Changes to a nanobody against D,D-heptose 1,7-bisphosphate phosphatase

The target was D,D-heptose 1,7-bisphosphate phosphatase from Katanobacteria.

Target sequence: MGKKKVLFLDRDGTLIREPENGVIDKLSDFRLLPDVIESLGKLKFAGYTFVIVSNQPGLGKGRINPEGFYEVHKEMLKLFAMDKIFFDEVLFCPHNEEENCECRKPKTGLLTEYLRNNDIDMERSFVIGDRHTDIELAKNLGVKSVRVSAENDSDAYFTSNSWKEIVRYILDYQF

Starting nanobody, numbered sequentially along the chain: EVQLVESGGGLVQAGGSLRLSCVASGINIRRNIMAWYRQPPGNERDWVATIFRGHTSYADSVKGRFTVSRDNAKNTLYLQMNSLEPEDTATYYCWDYNNAIWGQGTLVTVSS

Here is the predicted structure of the unmutated complex.
């Protein structure tokens, strides 16, 4: 039986440029990272499924324009869809760390239902993110991690700020 | 058809209480990030409160006085407003972040 190979992806600093103010709610602030569409295209062809998992405390603090947030979200999904890249889920946690919720990364609560409803190949699945909390999320899920960074993270299985290098690493990890 | 419909607004004296309801139809709000906003006369909409999976956040101006909650069986979002002040006078709207939809609004007027 074929289990799903899943990439659990951060959004900010991983798929799109990191916002200076912690939120992106205007199209003028929205930019995809270099090579991300081509890279996810190759990973899709290799049989990977994608899930976005992102902490968005701006939603819970009222610092975000609600319509603008949705406009950016729609535009991002549209750009990926033009190259037939789709996400099984797009999951946001709106909570601050102080709220001690179960869904804010590195906790796994956003993914509880997805993991229950899908048979995941943990050995071939990854968390990819630009923060150490993404590495900890991977540990808590029992999957490997890729850190999107120019500086090595010894806790990550692979570190690179290049999506082309990340794709090569993931595709070569067949053993 | 997707709708959010607010109710429960009205005229109340300062120090009083009101409970607002936002009934959702055509969608299930259980897993959604839901929020209350308010628009004071002549002003822009201001954030009031957010709820997701039982965790809540509040604007400083309402913290301790307002409580957001959700009844999943009734597919309904609530805002309990206590110790109302004239500055709370506004049209109150519910918002579903996942579906990007506003309700029609319900007017709350707090008299001194």
């Amino acid at each position: 039986m074929g289990k799903k190979k899943v990439l659990f992806l951060d959004r900010d600093g991983t798929l799109i440029r990191e916002p200076e103010n912690g939120v992106i709610d205007k199209l003028s602030d929205f930019r995809l990272l270099p090579d991300v569409i081509e890279s996810l295209g190759k990973l899709k062809f290799a049989g990977y499924t994608f899930v976005i998992v992102s902490n968005q405390p701006g939603l819970g603090k009222g610092r975000i324009n609600p319509e603008g947030f949705y406009e950016v979200h729609k535009e991002m999904l549209k750009l990926f869809a033009m190259d037939k890249i789709f996400f099984d889920e797009v999951l946001f946690c709106p909570h601050n760390e102080e709220e001690n919720c179960e869904c804010r990364k590195p906790k796994t609560g956003l993914l509880t239902e997805y993991l229950r409803n899908n048979d995941i190949d943990m050995e071939r699945s990854f968390v990819i993110g630009d923060r150490h909390t993404d590495i900890e999320l991977a540990k808590n899920l029992g999957v490997k991690s890729v850190r999107v960074s120019a500086e090595n993270d010894s806790d990550a299985y692979f570190t690179s700020n290049s999506w082309k290098e990340i794709v090569r690493y993931i595709l070569d990890y067949q053993f | 058809e997707v709708q959010l419909v607010e109710s429960g607004g009205g005229l109340v004296q300062a120090g009083g209480s009101l409970r607002l309801s936002c009934v959702a139809s055509g969608i299930n709000i259980r897993r959604n990030i839901m929020a209350w906003y308010r628009q004071p006369p002549g002003n822009e909409r201001d954030w009031v409160a957010t709820i997701f999976r039982g965790h809540t956040s509040y604007a400083d101006s309402v913290k301790g006085r307002f409580t957001v909650s959700r009844d999943n069986a009734k597919n309904t979002l609530y805002l309990q407003m206590n110790s109302l002040e004239p500055e709370d006078t506004a049209t109150y709207y519910c918002w579903d972040y996942n579906n990007a939809i506003w309700g029609q609004g319900t007017l709350v007027t707090v008299s001194s």

All structures and binding effects described here were computed, and none was measured.

1. R30K and W95Q together, compared with the starting design, were predicted to reduce affinity. The binder's W95 in CDR3 had rested against the target's P66, which glutamine hardly reached, and framework Y37 lost its hold on the same proline. In CDR1, R30 had only grazed the target's E113, and lysine found no lasting partner. The loss of aromatic cover over P66 was a plausible cause, but the two changes were not separated.

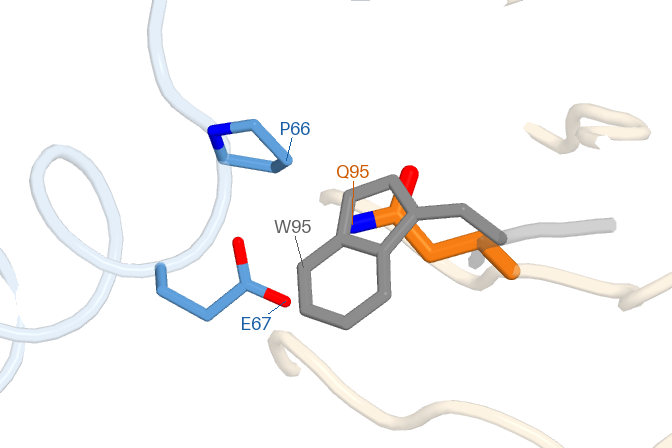
W95Q beside the target's P66 and E67, with the old side chain in gray, the new one in orange and target residues in blue. Dashes in these pictures mark polar contacts in a single prediction; the text follows the consensus of the predictions, so the two can differ.

2. When I33D was introduced into the parent (the best design so far, here still the starting one), predicted binding declined sharply. I33 in CDR1 had lain against the target's F92 and P94, whereas aspartate only brushed F92. The binder shifted: its F52 traded the target's H95 and C103 for L59 and F92, and its R31 stopped packing against E113. A charged side chain probably suited this nonpolar patch poorly.

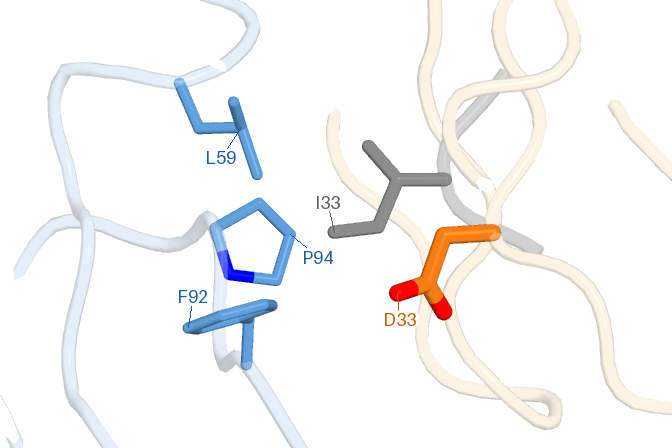
I33D with the target's L59, F92 and P94.

3. As far as predicted binding went, I33F was detrimental. Phenylalanine kept the target's P94 and reached L59 but gave up F92, while the binder's R53 came away from the target's L110. This was a milder setback than aspartate, suggesting that position 33 needed both nonpolar character and a compact shape like isoleucine's.

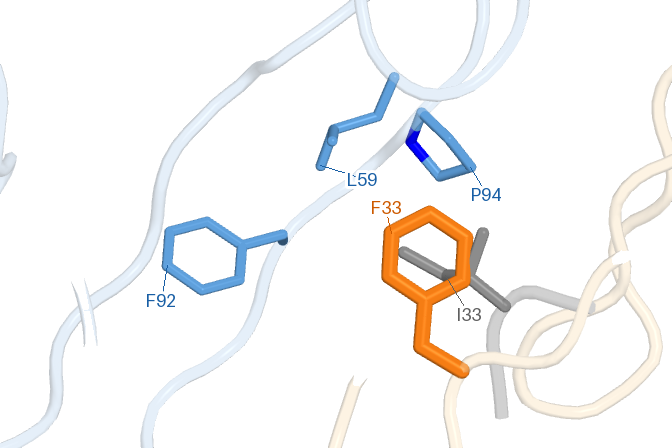
I33F with the target's L59, F92 and P94.

4. Engineered into the parent, S57D loosened modelled binding. This CDR2 serine had hydrogen-bonded to the target's E99. Aspartate instead lay against the target's G60 and K61 and formed a salt bridge with K61, but it also put a negative charge close to E99. That repulsion and the lost hydrogen bond apparently outweighed the new ion pair.

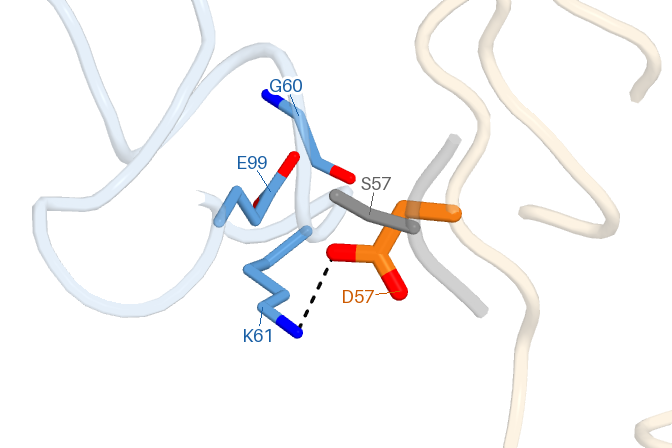
S57D with the target's G60, K61 and E99.

5. The computed verdict on the N98W variant was unfavorable. N98 in CDR3 had only skimmed the target's Y70, while tryptophan reached H73 and F92. The binder's F52 gained the target's L91 and F92, and its R53 paired with E89. However, both I33 and F52 of the binder left the target's P94, and R31 no longer packed against E113. The large ring seemed to buy new contacts at the expense of more useful ones.

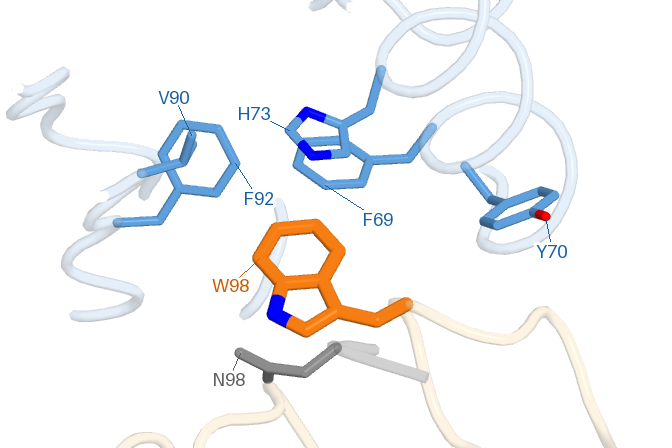
N98W with the target's F69, Y70, H73, V90 and F92.

6. Once T56R was made, the binder was expected to grip the target about as tightly as the parent did. Threonine and arginine at this CDR2 position both made only glancing contact with the target's E99. An opposite charge nearby did not produce a salt bridge, and the starting design remained the parent.

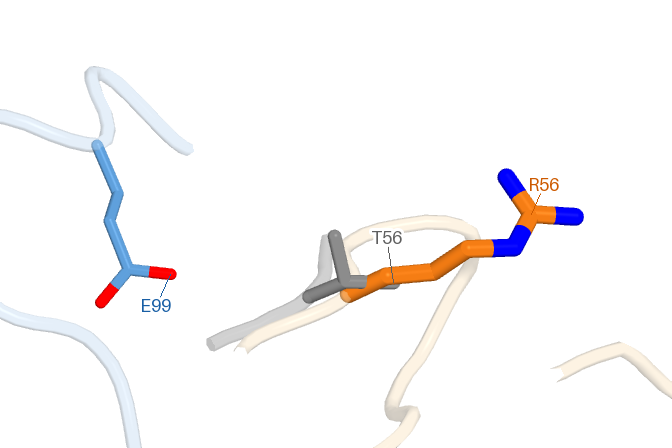
T56R with the target's E99.

7. Y97W, compared with the parent, was predicted to enhance affinity. Y97 in CDR3 had sat against the target's L59 and P66. Tryptophan kept both and added I64 and F69, spanning a hydrophobic patch formed by a loop and the adjoining helix. Its broader ring probably covered this surface more completely. The change was carried forward.

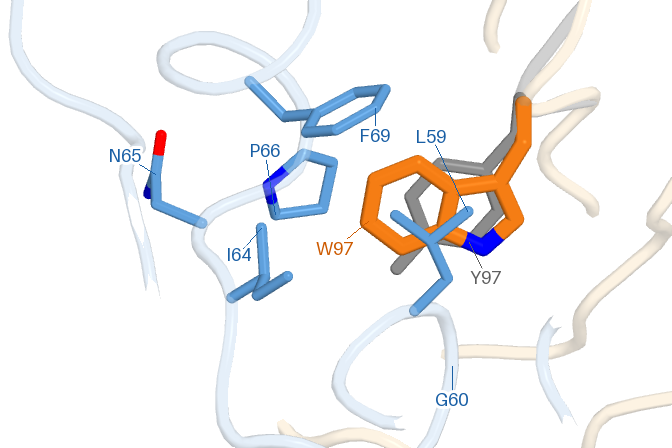
Y97W with the target's L59, G60, I64, N65, P66 and F69.

8. When T50Q and H55K were introduced into the Y97W parent, modelled binding improved. Both positions lay in CDR2. T50 had rested on the target's G60, and glutamine instead hydrogen-bonded to the backbone of L59, a bond that threonine had also made in the starting design. K55 kept what histidine had done, lying against the target's H95 and C101 and bonding to the E99 backbone. The binder's R53 gained the target's C103, while framework W47 lost G62. Neither change could be credited alone, and both were kept.

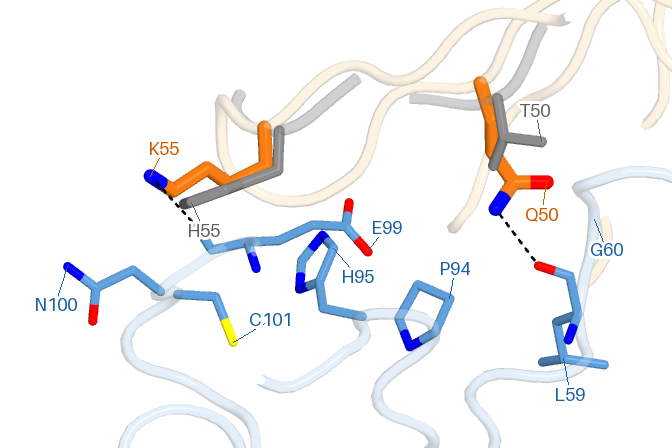
H55K and T50Q with the target's L59, G60, P94, H95, E99, N100 and C101.

9. For predicted binding, W95F was detrimental. Phenylalanine still sat against the target's P66, and the binder's framework R45 even gained a salt bridge with the target's E67, so the contacts did not readily explain the decline. Together with the earlier variant containing W95Q, the result suggested that tryptophan's larger surface mattered here.

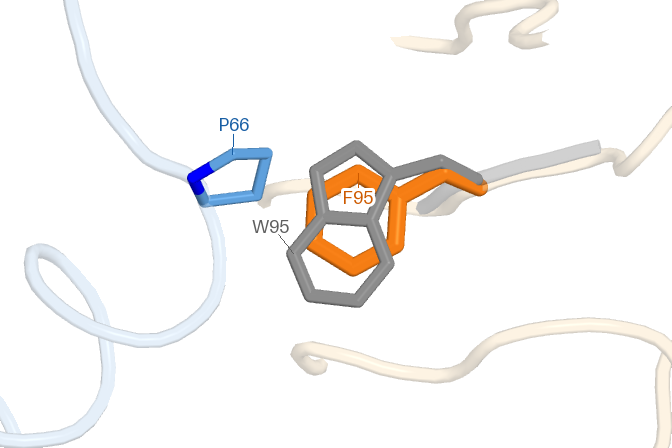
W95F with the target's P66.

10. Engineered into the parent, R31Y greatly loosened predicted binding. R31 in CDR1 had lain against the target's helical E113 and formed a salt bridge with it. Tyrosine kept the contact but offered only a neutral hydrogen bond. Elsewhere, the binder's Q50 lost its bond to the target's L59 backbone and R53 left C103, although W47 gained a bond to the G60 backbone. The positive charge probably helped anchor the binder in a way that a hydroxyl could not.

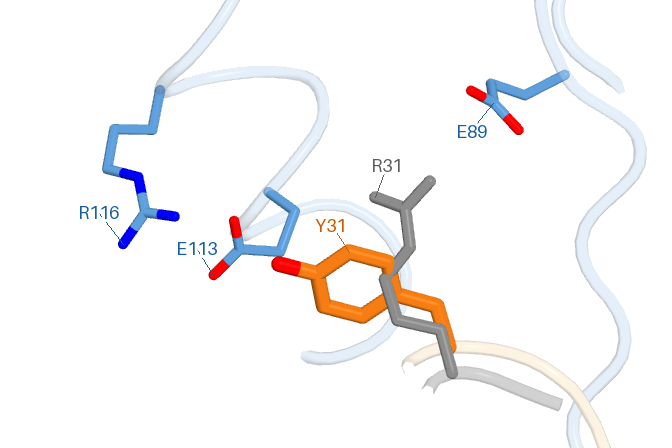
R31Y with the target's E89, E113 and R116.

11. For the variant combining R31H and K55R, the computed verdict was a loss of affinity. H31 scarcely reached the target's E113, and the salt bridge was gone. R55 preserved lysine's contacts with the target's H95, C101 and E99 and added a hydrogen bond to the N100 backbone. Given the R31Y result, position 31 was the likelier culprit, though K55R was never tested alone.

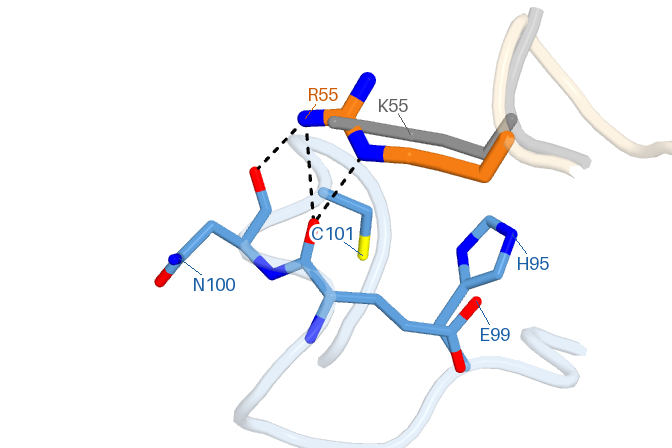
K55R with the target's H95, E99, N100 and C101.

12. Once R53Y was made, the binder was expected to grip the target more loosely than the parent did. R53 in CDR2 had touched the target's C103 and hydrogen-bonded to the backbone of G109. Tyrosine retained C103 but not the bond, and the binder's W47 regained the target's G62. Arginine's flexible reach and hydrogen-bond donors probably served that backbone site better than a rigid ring.

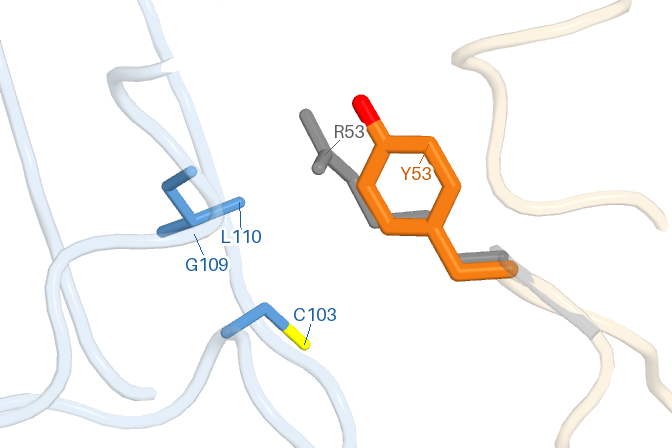
R53Y with the target's C103, G109 and L110.

13. Q50F and A100T together were predicted to reduce affinity severely. In the parent, Q50 had bonded to the target's L59 backbone, and A100 in CDR3 had sat against the target's Y70. The variant could not be placed reliably on the target, so its contacts were unknown. Phenylalanine could not supply glutamine's side-chain hydrogen bond, and either larger residue might have crowded the interface, but the blame could not be assigned.

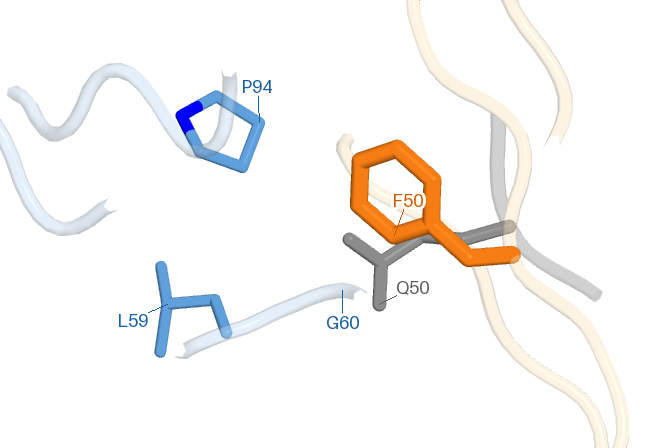
Q50F with the target's L59, G60 and P94.

14. When A100G was introduced into the parent, predicted binding improved. Removing the methyl group left position 100 with little contact with the target's Y70, but its neighbors took over: the binder's W95 settled against Y70 and the N99 backbone hydrogen-bonded to it. The binder's R31 also gained a second salt bridge, to the target's E89. Glycine may have given CDR3 the room or flexibility to fit more closely. This variant became the parent.

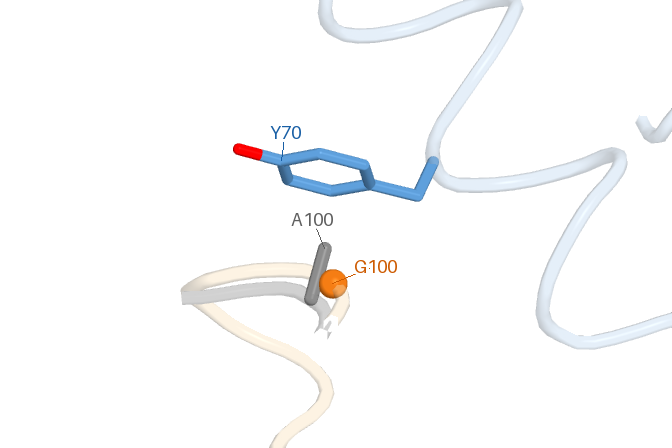
A100G with the target's Y70.

15. In terms of modelled binding, K55G was detrimental. Glycine barely reached the target's H95 and lost both the C101 contact and the hydrogen bond to the E99 backbone. The binder's R53 also slipped off the target's C103. Histidine, lysine and arginine had all made the H95, C101 and E99 contacts, so this loop appeared to need a side chain long enough to lie along it and donate a hydrogen bond.

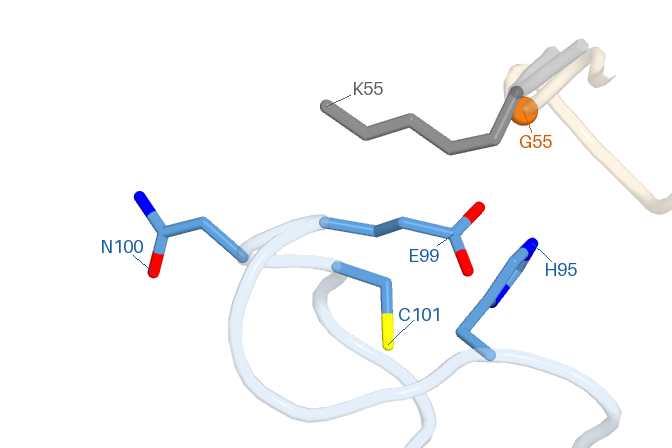
K55G with the target's H95, E99, N100 and C101.

16. Engineered into the parent, F52I loosened computed binding considerably. F52 in CDR2 had nestled among the target's P94, H95, C103 and L110, and isoleucine held on to P94 alone. The binder's R53 lost the target's C103 and its W97 lost I64, while new contacts from its K55 and S57 to the target's E99 did not make up the difference. The site seemed to need the reach and flat face of an aromatic ring.

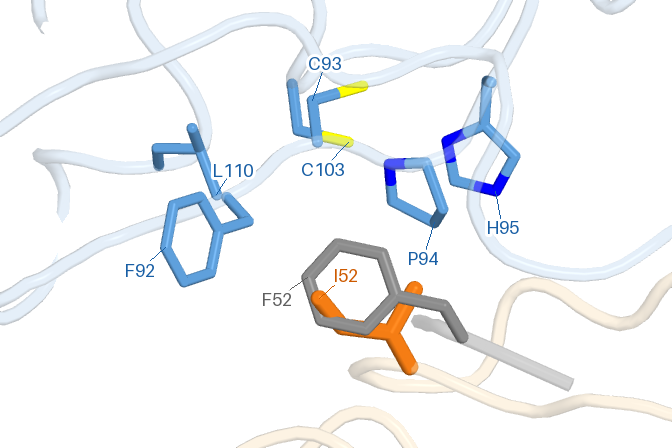
F52I with the target's F92, C93, P94, H95, C103 and L110.

17. The predicted verdict on W97Y, which restored the original tyrosine, was weaker binding than the parent's. Tyrosine kept the target's L59 and P66 but gave up I64 and F69. The binder's Q50 moved from the target's L59 backbone to G60, and W47 regained G62. This mirrored variant 7 and supported the value of the larger ring even with the later changes in place.

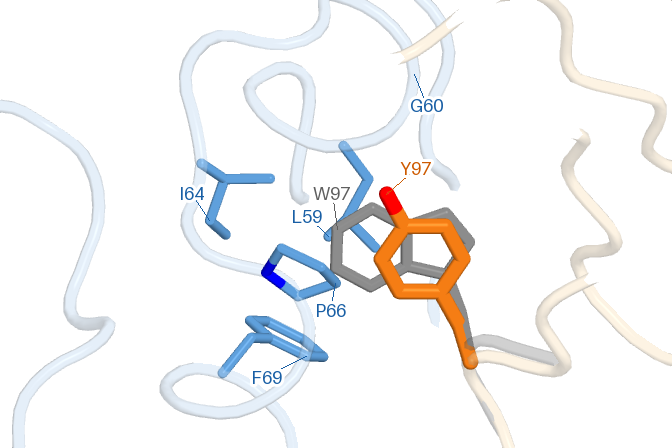
W97Y with the target's L59, G60, I64, P66 and F69.

The best design overall was variant 14, carrying T50Q, H55K, Y97W and A100G. It was predicted to bind far better than the starting nanobody, and its interface was modelled with confidence.

Final sequence: EVQLVESGGGLVQAGGSLRLSCVASGINIRRNIMAWYRQPPGNERDWVAQIFRGKTSYADSVKGRFTVSRDNAKNTLYLQMNSLEPEDTATYYCWDWNNGIWGQGTLVTVSS

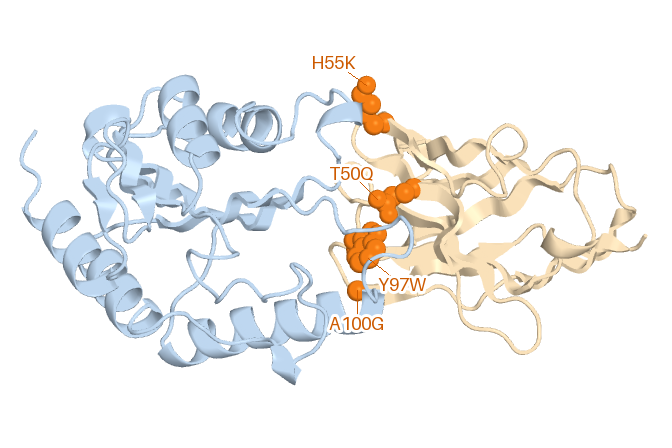
The whole final complex, with the target in pale blue, the binder in pale orange and the side chains that differ from the start as orange spheres.

The predictions favored a binder that covered two largely nonpolar areas of this target. Around the target's L59, I64, P66, F69 and Y70, they preferred tryptophan at binder positions 95 and 97, with glycine at 100. Framework Y37 and W102 also rested on P66, and W47 lay on the target's G60 and K61, though none of these three was varied. Across the target's F92, P94, H95, C103 and L110, they preferred a compact isoleucine at binder position 33 and an aromatic phenylalanine at 52.

Among the polar contacts, the predictions favored arginine at binder position 31, facing the target's E113 and E89. They also favored side chains able to hydrogen-bond to the target's backbone: the binder's Q50 to L59, R53 to G109 and K55 to E99, with the caveat that Q50 and K55 arrived together. Binder position 56 tolerated arginine without benefit.

They argued against acidic residues at binder positions 33 and 57, smaller side chains at 52, 55, 95 and 97, and aromatic replacements at 31, 33, 53 and 98. An added salt bridge or a new patch of contact often failed to help when established contacts were lost along the way.